Designing a minibinder against an Lsr2 family protein from Dietzia

The binder covers an extended strand near the start of the target chain, along with neighbouring loops and strands. This surface offers exposed backbone for hydrogen bonding, aromatic and aliphatic side chains to pack against, and charged groups around the edges. The target is an Lsr2 family protein from Dietzia, possibly just one domain of it.

Target sequence: MAVVYSAVFIDDFDGKELDRDEAVSIKFSYRGKDYSIDLSAENAALFDDAIEPFRSAATRVKGDKKKQIARTSGGRTDTKAIREWANANGHTVSDRGRIPADIVEAYDAAH

Starting minibinder, 87 residues: SSKREELTERQRKIAERLAEEAKEYLRSQGLDAVLESVRVSLPGDDDDDSRPRKFYFRFKTSNGKKLEVRFKYEKGRPRPFLIRLLD

Predicted structure:
């Protein structure tokens, strides 16, 4: 009997299979470790509700990497704008090839 | 309705290697089991990462019990993290 292999979206909390548009990924840090959990929209809402009293009482700490990660996840399509900005701001960047990561980070911080 | 997709060639090869590791893990626990199915979870709306996040291997033991062995990526390396009895 052949083994069936399939790719699915799964709620990590209860193990139920999800439709593609129902699956939500939540990233969080807890006690110095980073986590990612995939949840149904329903369980994501329960997660949000459960953490909200603590989140609202908490002080946001320094570090903006999640905003920076969200802007730079996936392939970049704005490399021309980054090069133009970099050259206008005193960075020497060639007109082709790979843009150094520190320059991309500086561009994202300024925009 | 579109809950299941075919694995890419890369995903299939990874899943096949981990299925063997899961089988060996069960043997080390005294369980001789036959693989029945593999499910590979995809990330949600993370648009730049198509790598599977978790692997779910379902087995049937020689005495008819059904088990699920789960792997997840930890620091870029897949590791077993749960064995679950199924009904």
């Amino acid at each position: 009997m052949a083994v069936v292999y399939s790719a699915v979206f799964i709620d990590d909390f209860d193990g139920k299979e999800l439709d593609r548009d129902e699956a939500v990924s939540i990233k969080f840090s807890y006690r110095g470790k980073d986590y990612s959990i995939d949840l149904s929209a329903e369980n994501a809402a329960l997660f949000d509700d459960a953490i909200e009293p603590f989140r609202s009482a908490a002080t946001r700490v320094k570090g903006d990497k999640k905003k920076q990660i969200a802007r730079t996840s996936g392939g970049r399509t704005d490399t021309k704008a980054i090069r133009e900005w970099a050259n206008a701001n005193g960075h020497t960047v060639s007109d082709r090839g790979r843009i150094p990561a520190d320059i991309v980070e500086a561009y994202d911080a300024a925009h | 309705s579109s809950k299941r997709e075919e694995l890419t060639e890369r995903q299939r090869k990874i899943a096949e290697r981990l299925a063997e590791e899961a089988k060996e893990y069960l043997r080390s626990q005294g369980l001789d089991a036959v693989l029945e199915s593999v499910r590979v979870s995809l990330p949600g709306d993370d648009d730049d990462d198509s790598r599977p996040r978790k692997f779910y291997f379902r087995f049937k033991t020689s005495n008819g019990k059904k088990l699920e062995v789960r792997f997840k990526y930890e620091k870029g390396r897949p590791r077993p993290f749960l064995i679950r009895l199924l009904d």

At the outset, the binder's first strand pairs with the target's through the backbone of binder V38, V40 and L42, while its first helix rests on target Y5. All structures and changes in binding described here are predictions, not measurements. Each design is compared with the baseline, the best design up to that point.

What happens with L7N + D47E, both in binder loops?

Result: Predicted binding is about the same, and neither mutation is kept. Binder L7 packs against target Y5, S6 and A7, while D47 has no steady partner. Asparagine is a more polar occupant for that patch, but this design's placement is too uncertain to show what it does, or to establish that leucine is dispensable.

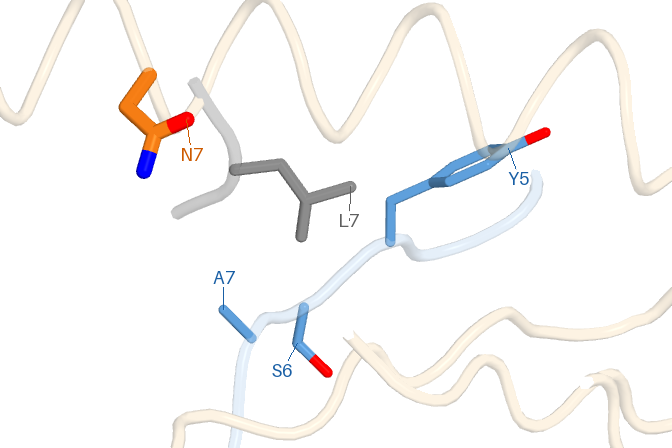
L7N laid onto the earlier design's pose beside target Y5, S6 and A7, with the old side chain gray, the new one orange and target residues blue. The close-ups each come from a single predicted structure, whose polar contacts are dashed; a bond that most other predictions lack is treated as absent in the text.

How does S41G + D48A, in the first strand and the loop after it, compare?

Result: The design is predicted to bind about as tightly as the baseline, which stays. Binder S41 rests on target I10, whereas glycine, lacking a side chain, only grazes V8 and I10. Position 48 has no lasting contact either way. Elsewhere, the binder gains a salt bridge to target D38 and loses one to K27, changes that may offset each other.

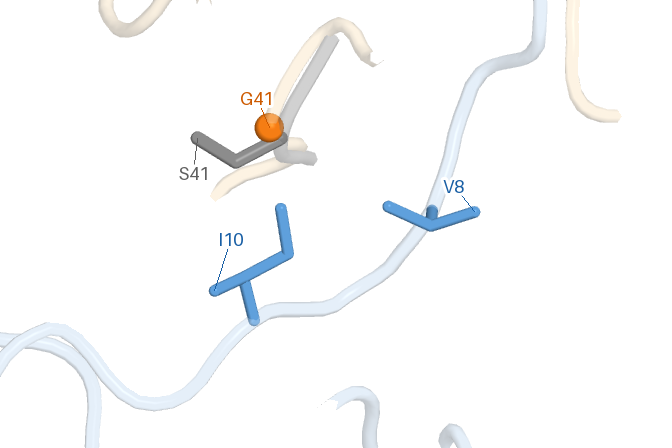
S41G beside target V8 and I10.

What about E5I + K54Y, in the binder's opening loop and second strand?

Result: This pair is predicted to bind more weakly and is dropped. Binder E5 makes a backbone hydrogen bond with target A7 and a salt bridge with R20, and binder K54 makes a salt bridge with target D12. Neither replacement is charged, which may explain the loss, though no reliable pose emerges to separate their effects.

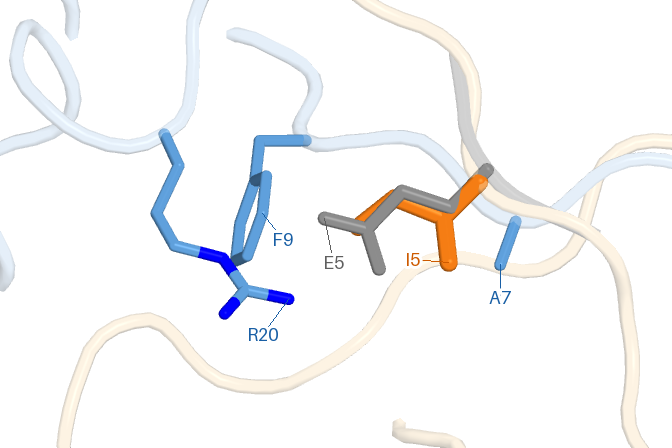
E5I near target A7, F9 and R20.

What does E5Y + P43R do in the loops?

Result: The design is predicted to bind more tightly and becomes the baseline. Binder Y5 keeps the backbone bond to target A7 and packs against that residue, giving up the salt bridge to R20. Binder P43 only brushes target F9 and D38, but the longer arginine lies against F9, A23 and D38 and hydrogen-bonds to S25 and the A23 backbone. Either mutation could supply the gain, and the R20 salt bridge appears not to be essential.

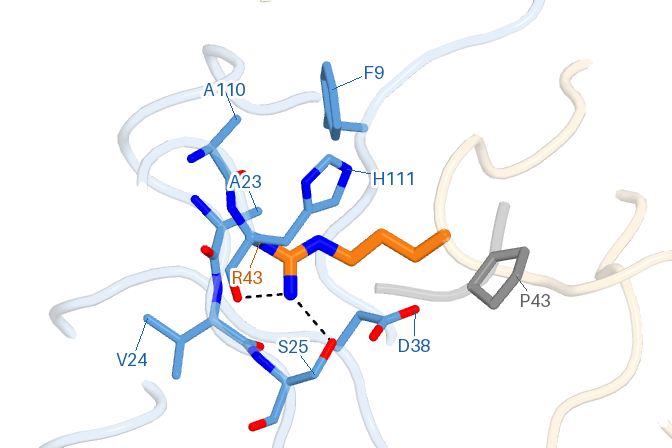
P43R, with the old binder laid onto the new pose, near target F9, A23, V24, S25 and D38.

Does F57I, in the second strand, make a difference?

Result: No real change in binding is predicted, so F57 stays. Neither hydrophobic side chain holds a contact with the target. Elsewhere, binder D46 gains a salt bridge to target R20 and R43 loses its packing on target D38, with no evident net effect.

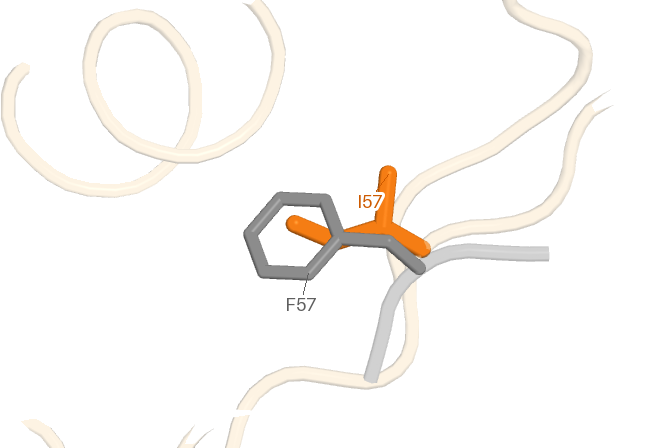
F57I, with no target residue close enough to be drawn.

How does the binder respond to L7R + R10H + R51A?

Result: It is predicted to bind far more weakly, and the mutations are discarded. Binder R10, in the first helix, and R51, in a loop, have no steady target contacts. That makes L7R the likeliest cause, since it puts a charge where leucine packs on target Y5, S6 and A7. With three mutations and no dependable pose, this remains an inference.

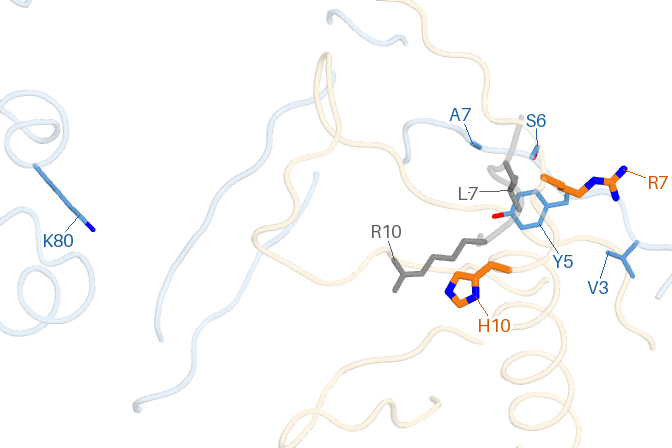
L7R and R10H, with target residues including V3, Y5, S6 and A7.

What comes of the loop mutations S2P + G44A?

Result: The design is predicted to bind more tightly, and both mutations carry forward. Binder S2 skims target D19, while proline packs along E17, L18 and D19. Binder G44 has no steady contact, while alanine sits against target A23 and D38 and bonds to D38 through its backbone. Both add nonpolar surface and restrict flexibility, which may help. The pose also shifts, and binder D45 gains a salt bridge to target K27, so the credit cannot be divided.

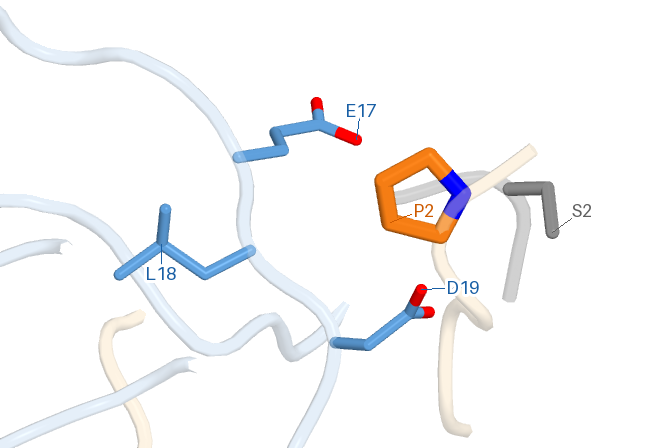
S2P beside target E17, L18 and D19.

What is the effect of L42V + K54R + R84H, all in strands?

Result: The prediction is that this design binds more weakly, so the baseline stands. Binder L42 packs on target A7, V8 and F9. The shorter valine keeps the backbone bond to V8 but packs only on F9. Binder R54 preserves the salt bridge to target D12, while H84 loses the arginine's hydrogen bond to the target D14 backbone. Thinner packing and that lost bond are both plausible causes.

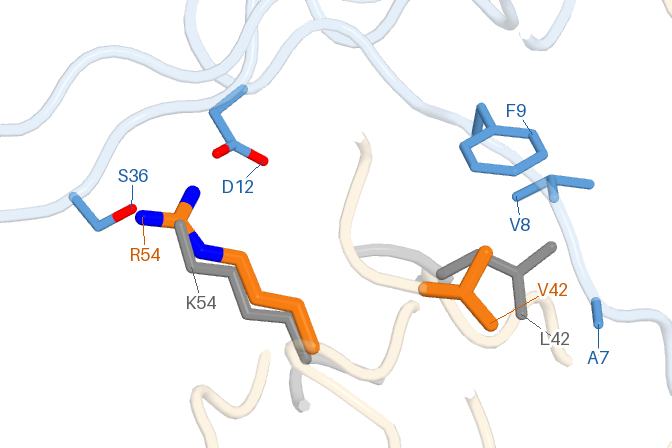
L42V and K54R near target A7, V8, F9, D12 and S36.

How does D48L fare in the loop after the first strand?

Result: With this mutation alone, the design is predicted to bind more tightly and takes over as baseline. Binder D48, by now in a salt bridge with target K27, gives way to a leucine that packs on target F9 and R20. Covering an aromatic ring and part of a long arginine side chain seems worth more than the charge pair. The alanine tried earlier, on a different baseline, makes no such contact, suggesting that reach matters.

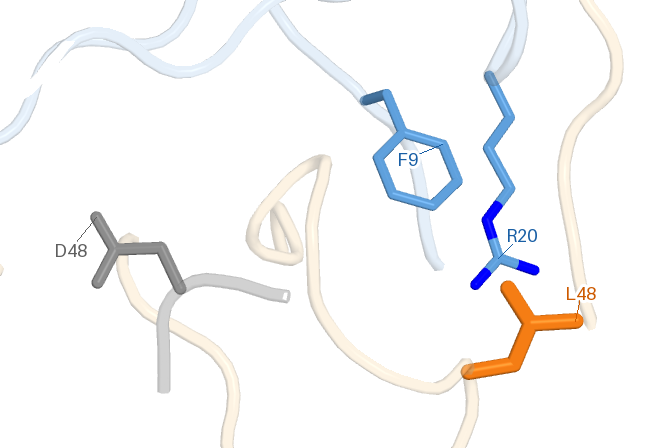
D48L, with the old binder laid onto the new pose, beside target F9 and R20.

Does K3P, in the opening loop, change anything?

Result: Binding is expected to stay about level, and K3 is retained. Its backbone hydrogen-bonds to target D19. Proline has no backbone hydrogen to donate and rests against D19 instead, apparently an even trade.

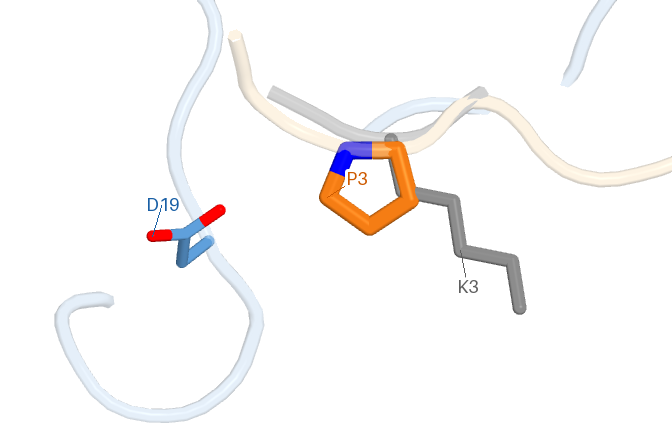
K3P beside target D19.

What follows from E16S + L42K, in the first helix and first strand?

Result: This combination is predicted to bind much more weakly and is set aside. Binder E16 packs on target Y5, which the short serine hardly reaches. Binder K42 keeps the backbone bond to target V8 and lies against A7, V8 and F9, but brings a charge into that nonpolar patch. Binder L48 also loses its contact with F9. The lysine is a likely culprit, although the serine may contribute.

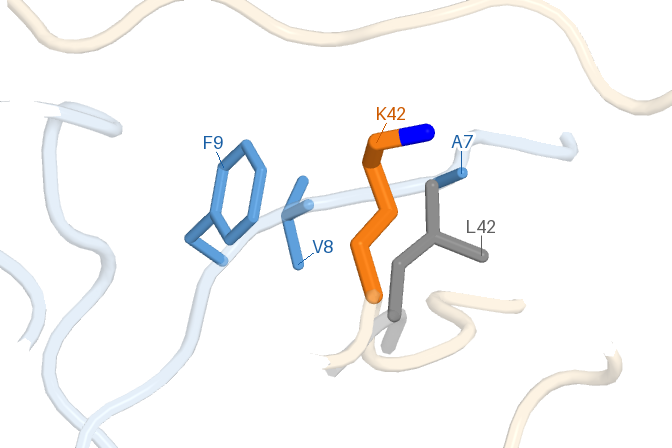
L42K against target A7, V8 and F9.

And R4K + L7Y + L42E?

Result: The design is predicted to bind far more weakly and is not kept. Binder R4 packs on target S6 and V8 and forms a salt bridge with E17, a charge pairing that lysine could in principle retain. The other mutations replace interface leucines with a bulky ring and an acid, which may crowd the patch at target Y5 and put a charge against F9. The complex cannot be modelled with confidence, so neither idea is confirmed.

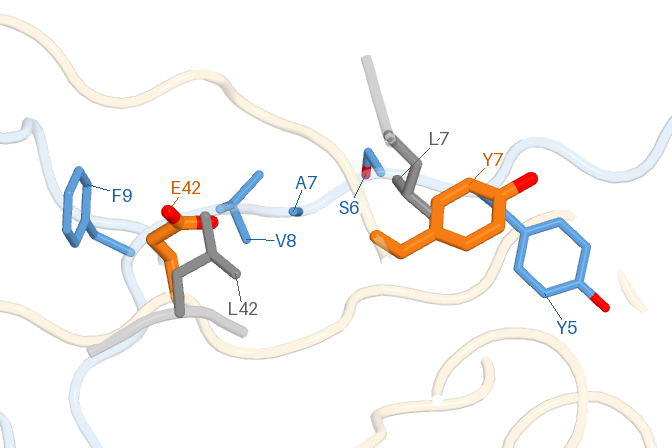
L42E and L7Y along target Y5, S6, A7, V8 and F9.

Where does E36L + S41A + D46A, in and just after the first strand, leave the binder?

Result: It is predicted to bind more tightly, and all three mutations join the baseline. Binder position 36 still only brushes target V3 and V4, and A41 packs on I10 as serine does. Binder A46 loses a backbone hydrogen bond to target R20, while R53 gains one to the I10 backbone. Less polar side chains may suit the valines and isoleucine, but the contacts do not clearly explain the gain.

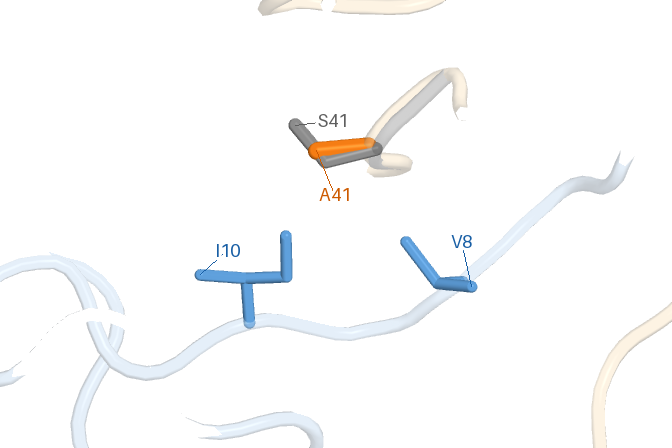
S41A beside target V8 and I10.

What does K13R + E16K do in the first helix?

Result: Predicted binding is essentially unchanged, and the pair is left behind. Binder position 13 stays clear of the target. K16 packs on target Y5 just as glutamate does, suggesting that side-chain length matters more here than the sign of the charge.

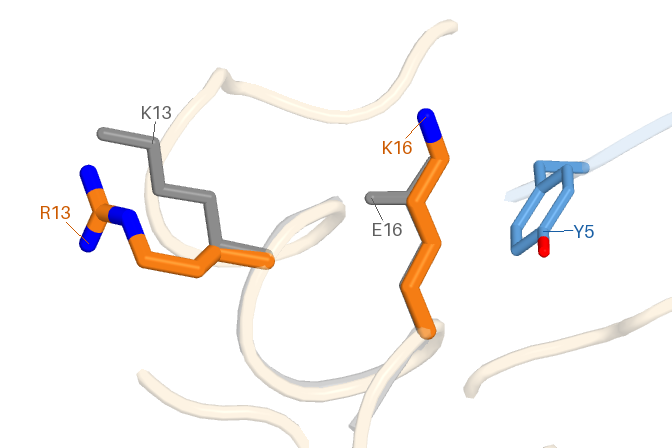
E16K and K13R near target Y5.

Does I83V, in the fourth strand, matter?

Result: The design is predicted to bind about equally well, so I83 remains. The mutation trims a carbon from a binder side chain that has no steady contact with the target before or after.

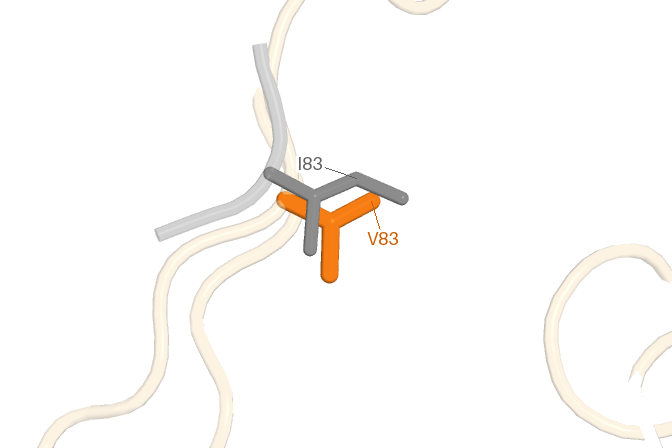
I83V, with no target residue near enough to be drawn.

How about R12M + R58V, in the first helix and second strand?

Result: The prediction shows no clear change in binding, and the baseline holds. Binder M12 packs on target Y5 as arginine does, so this contact seems to rely on a long side chain rather than a charge. Position 58 engages the target in neither form.

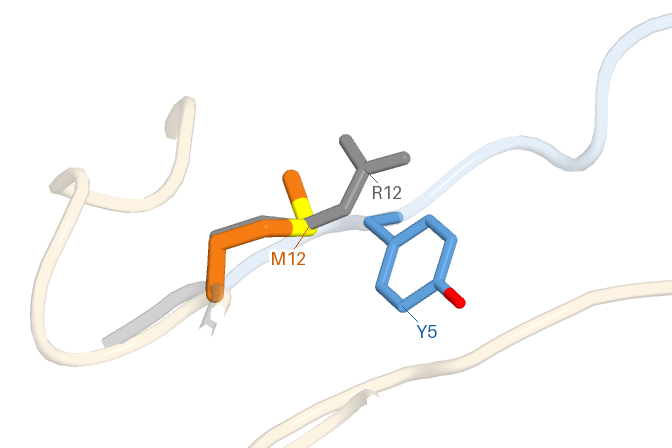
R12M beside target Y5.

What happens with L36M + S37A, in the first strand?

Result: This design is predicted to bind far more weakly and is rejected. Binder L36 and S37 make only glancing contact with target V3 and V4, and the new design has no trustworthy pose. Such light contacts do not account for so large a loss.

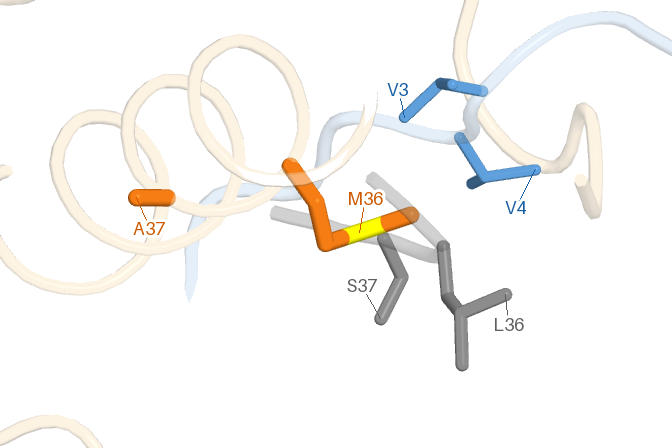
L36M and S37A laid onto the earlier design's pose near target V3 and V4.

What does V38M do in the same strand?

Result: The methionine version is predicted to bind more weakly, so V38 stays. Both residues make backbone bonds with target V4 and S6 and pack on Y5, but with methionine, binder A15 loses its contact with Y5. The longer side chain may crowd this spot, and valine's branched shape generally suits a strand better.

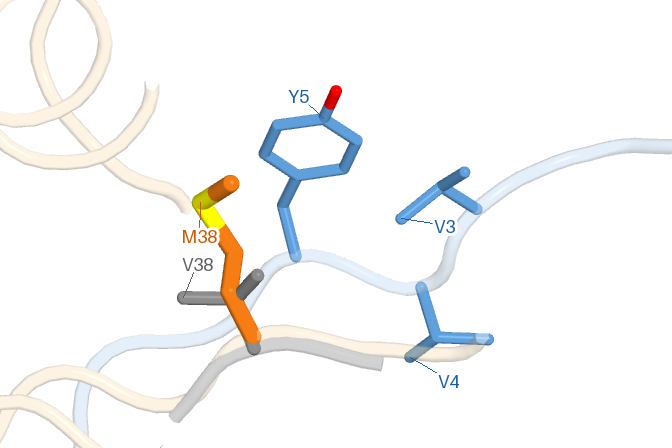
V38M beside target V3, V4 and Y5.

How does Y56M, in the second strand, compare?

Result: It is predicted to bind about as tightly and is not adopted. Binder Y56 packs on target I10, while methionine only skims V8 and I10, and binder A44 loses contact with target A23. The ring's packing appears to add little.

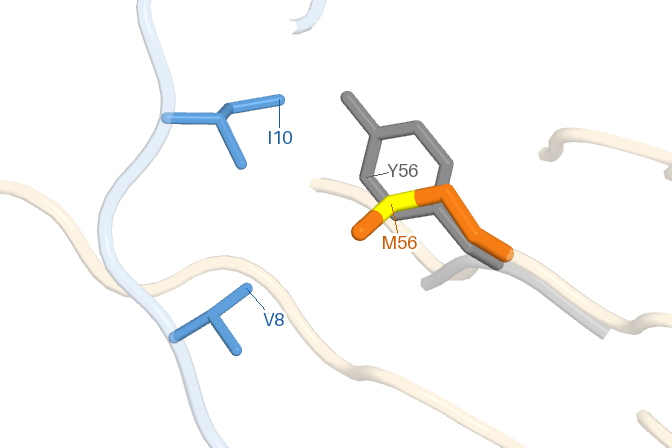
Y56M near target V8 and I10.

The best design is the one reached with E36L + S41A + D46A, which also carries S2P + E5Y + P43R + G44A + D48L. It is predicted to bind far more tightly than the starting design, with a confidently modelled interface.

Final sequence: SPKRYELTERQRKIAERLAEEAKEYLRSQGLDAVLLSVRVALRADADLDSRPRKFYFRFKTSNGKKLEVRFKYEKGRPRPFLIRLLD

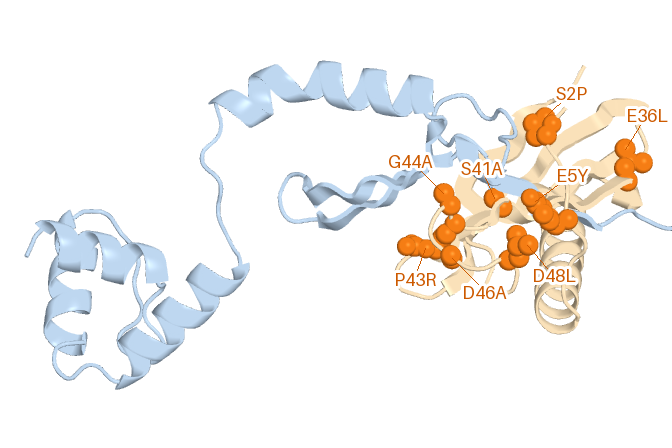
The whole final complex, with the target pale blue, the binder pale orange and side chains that differ from the start as orange spheres.

What does this target want from a binder? The predictions favor a strand that pairs with target V4, S6 and V8 through the backbone of binder positions 38, 40 and 42, with nonpolar side chains fitted around it. Target Y5 is enclosed by binder L7, A15, a compact V38 and long side chains at 12 and 16, where charge seems unimportant. Target F9 is covered by binder Y5, L42 and L48, with leucine at 48 the only gain traced to a single mutation.

At the edges, the favored design places binder P2 against target E17 to D19, and alanines at 41 and 44 against target I10 and A23. Its salt bridges join binder R4 and R39 to target E17, R53 and K54 to target D12, R53 to target D38, and D45 to target K27. Binder R43 ends up near the like charge of target K27, so its own value is uncertain.

The predictions argue against methionine at binder position 38 and against L36M + S37A. They also caution against a charged or shorter residue at 42 and a charged or bulky one at 7, although those mutations are tested only alongside others.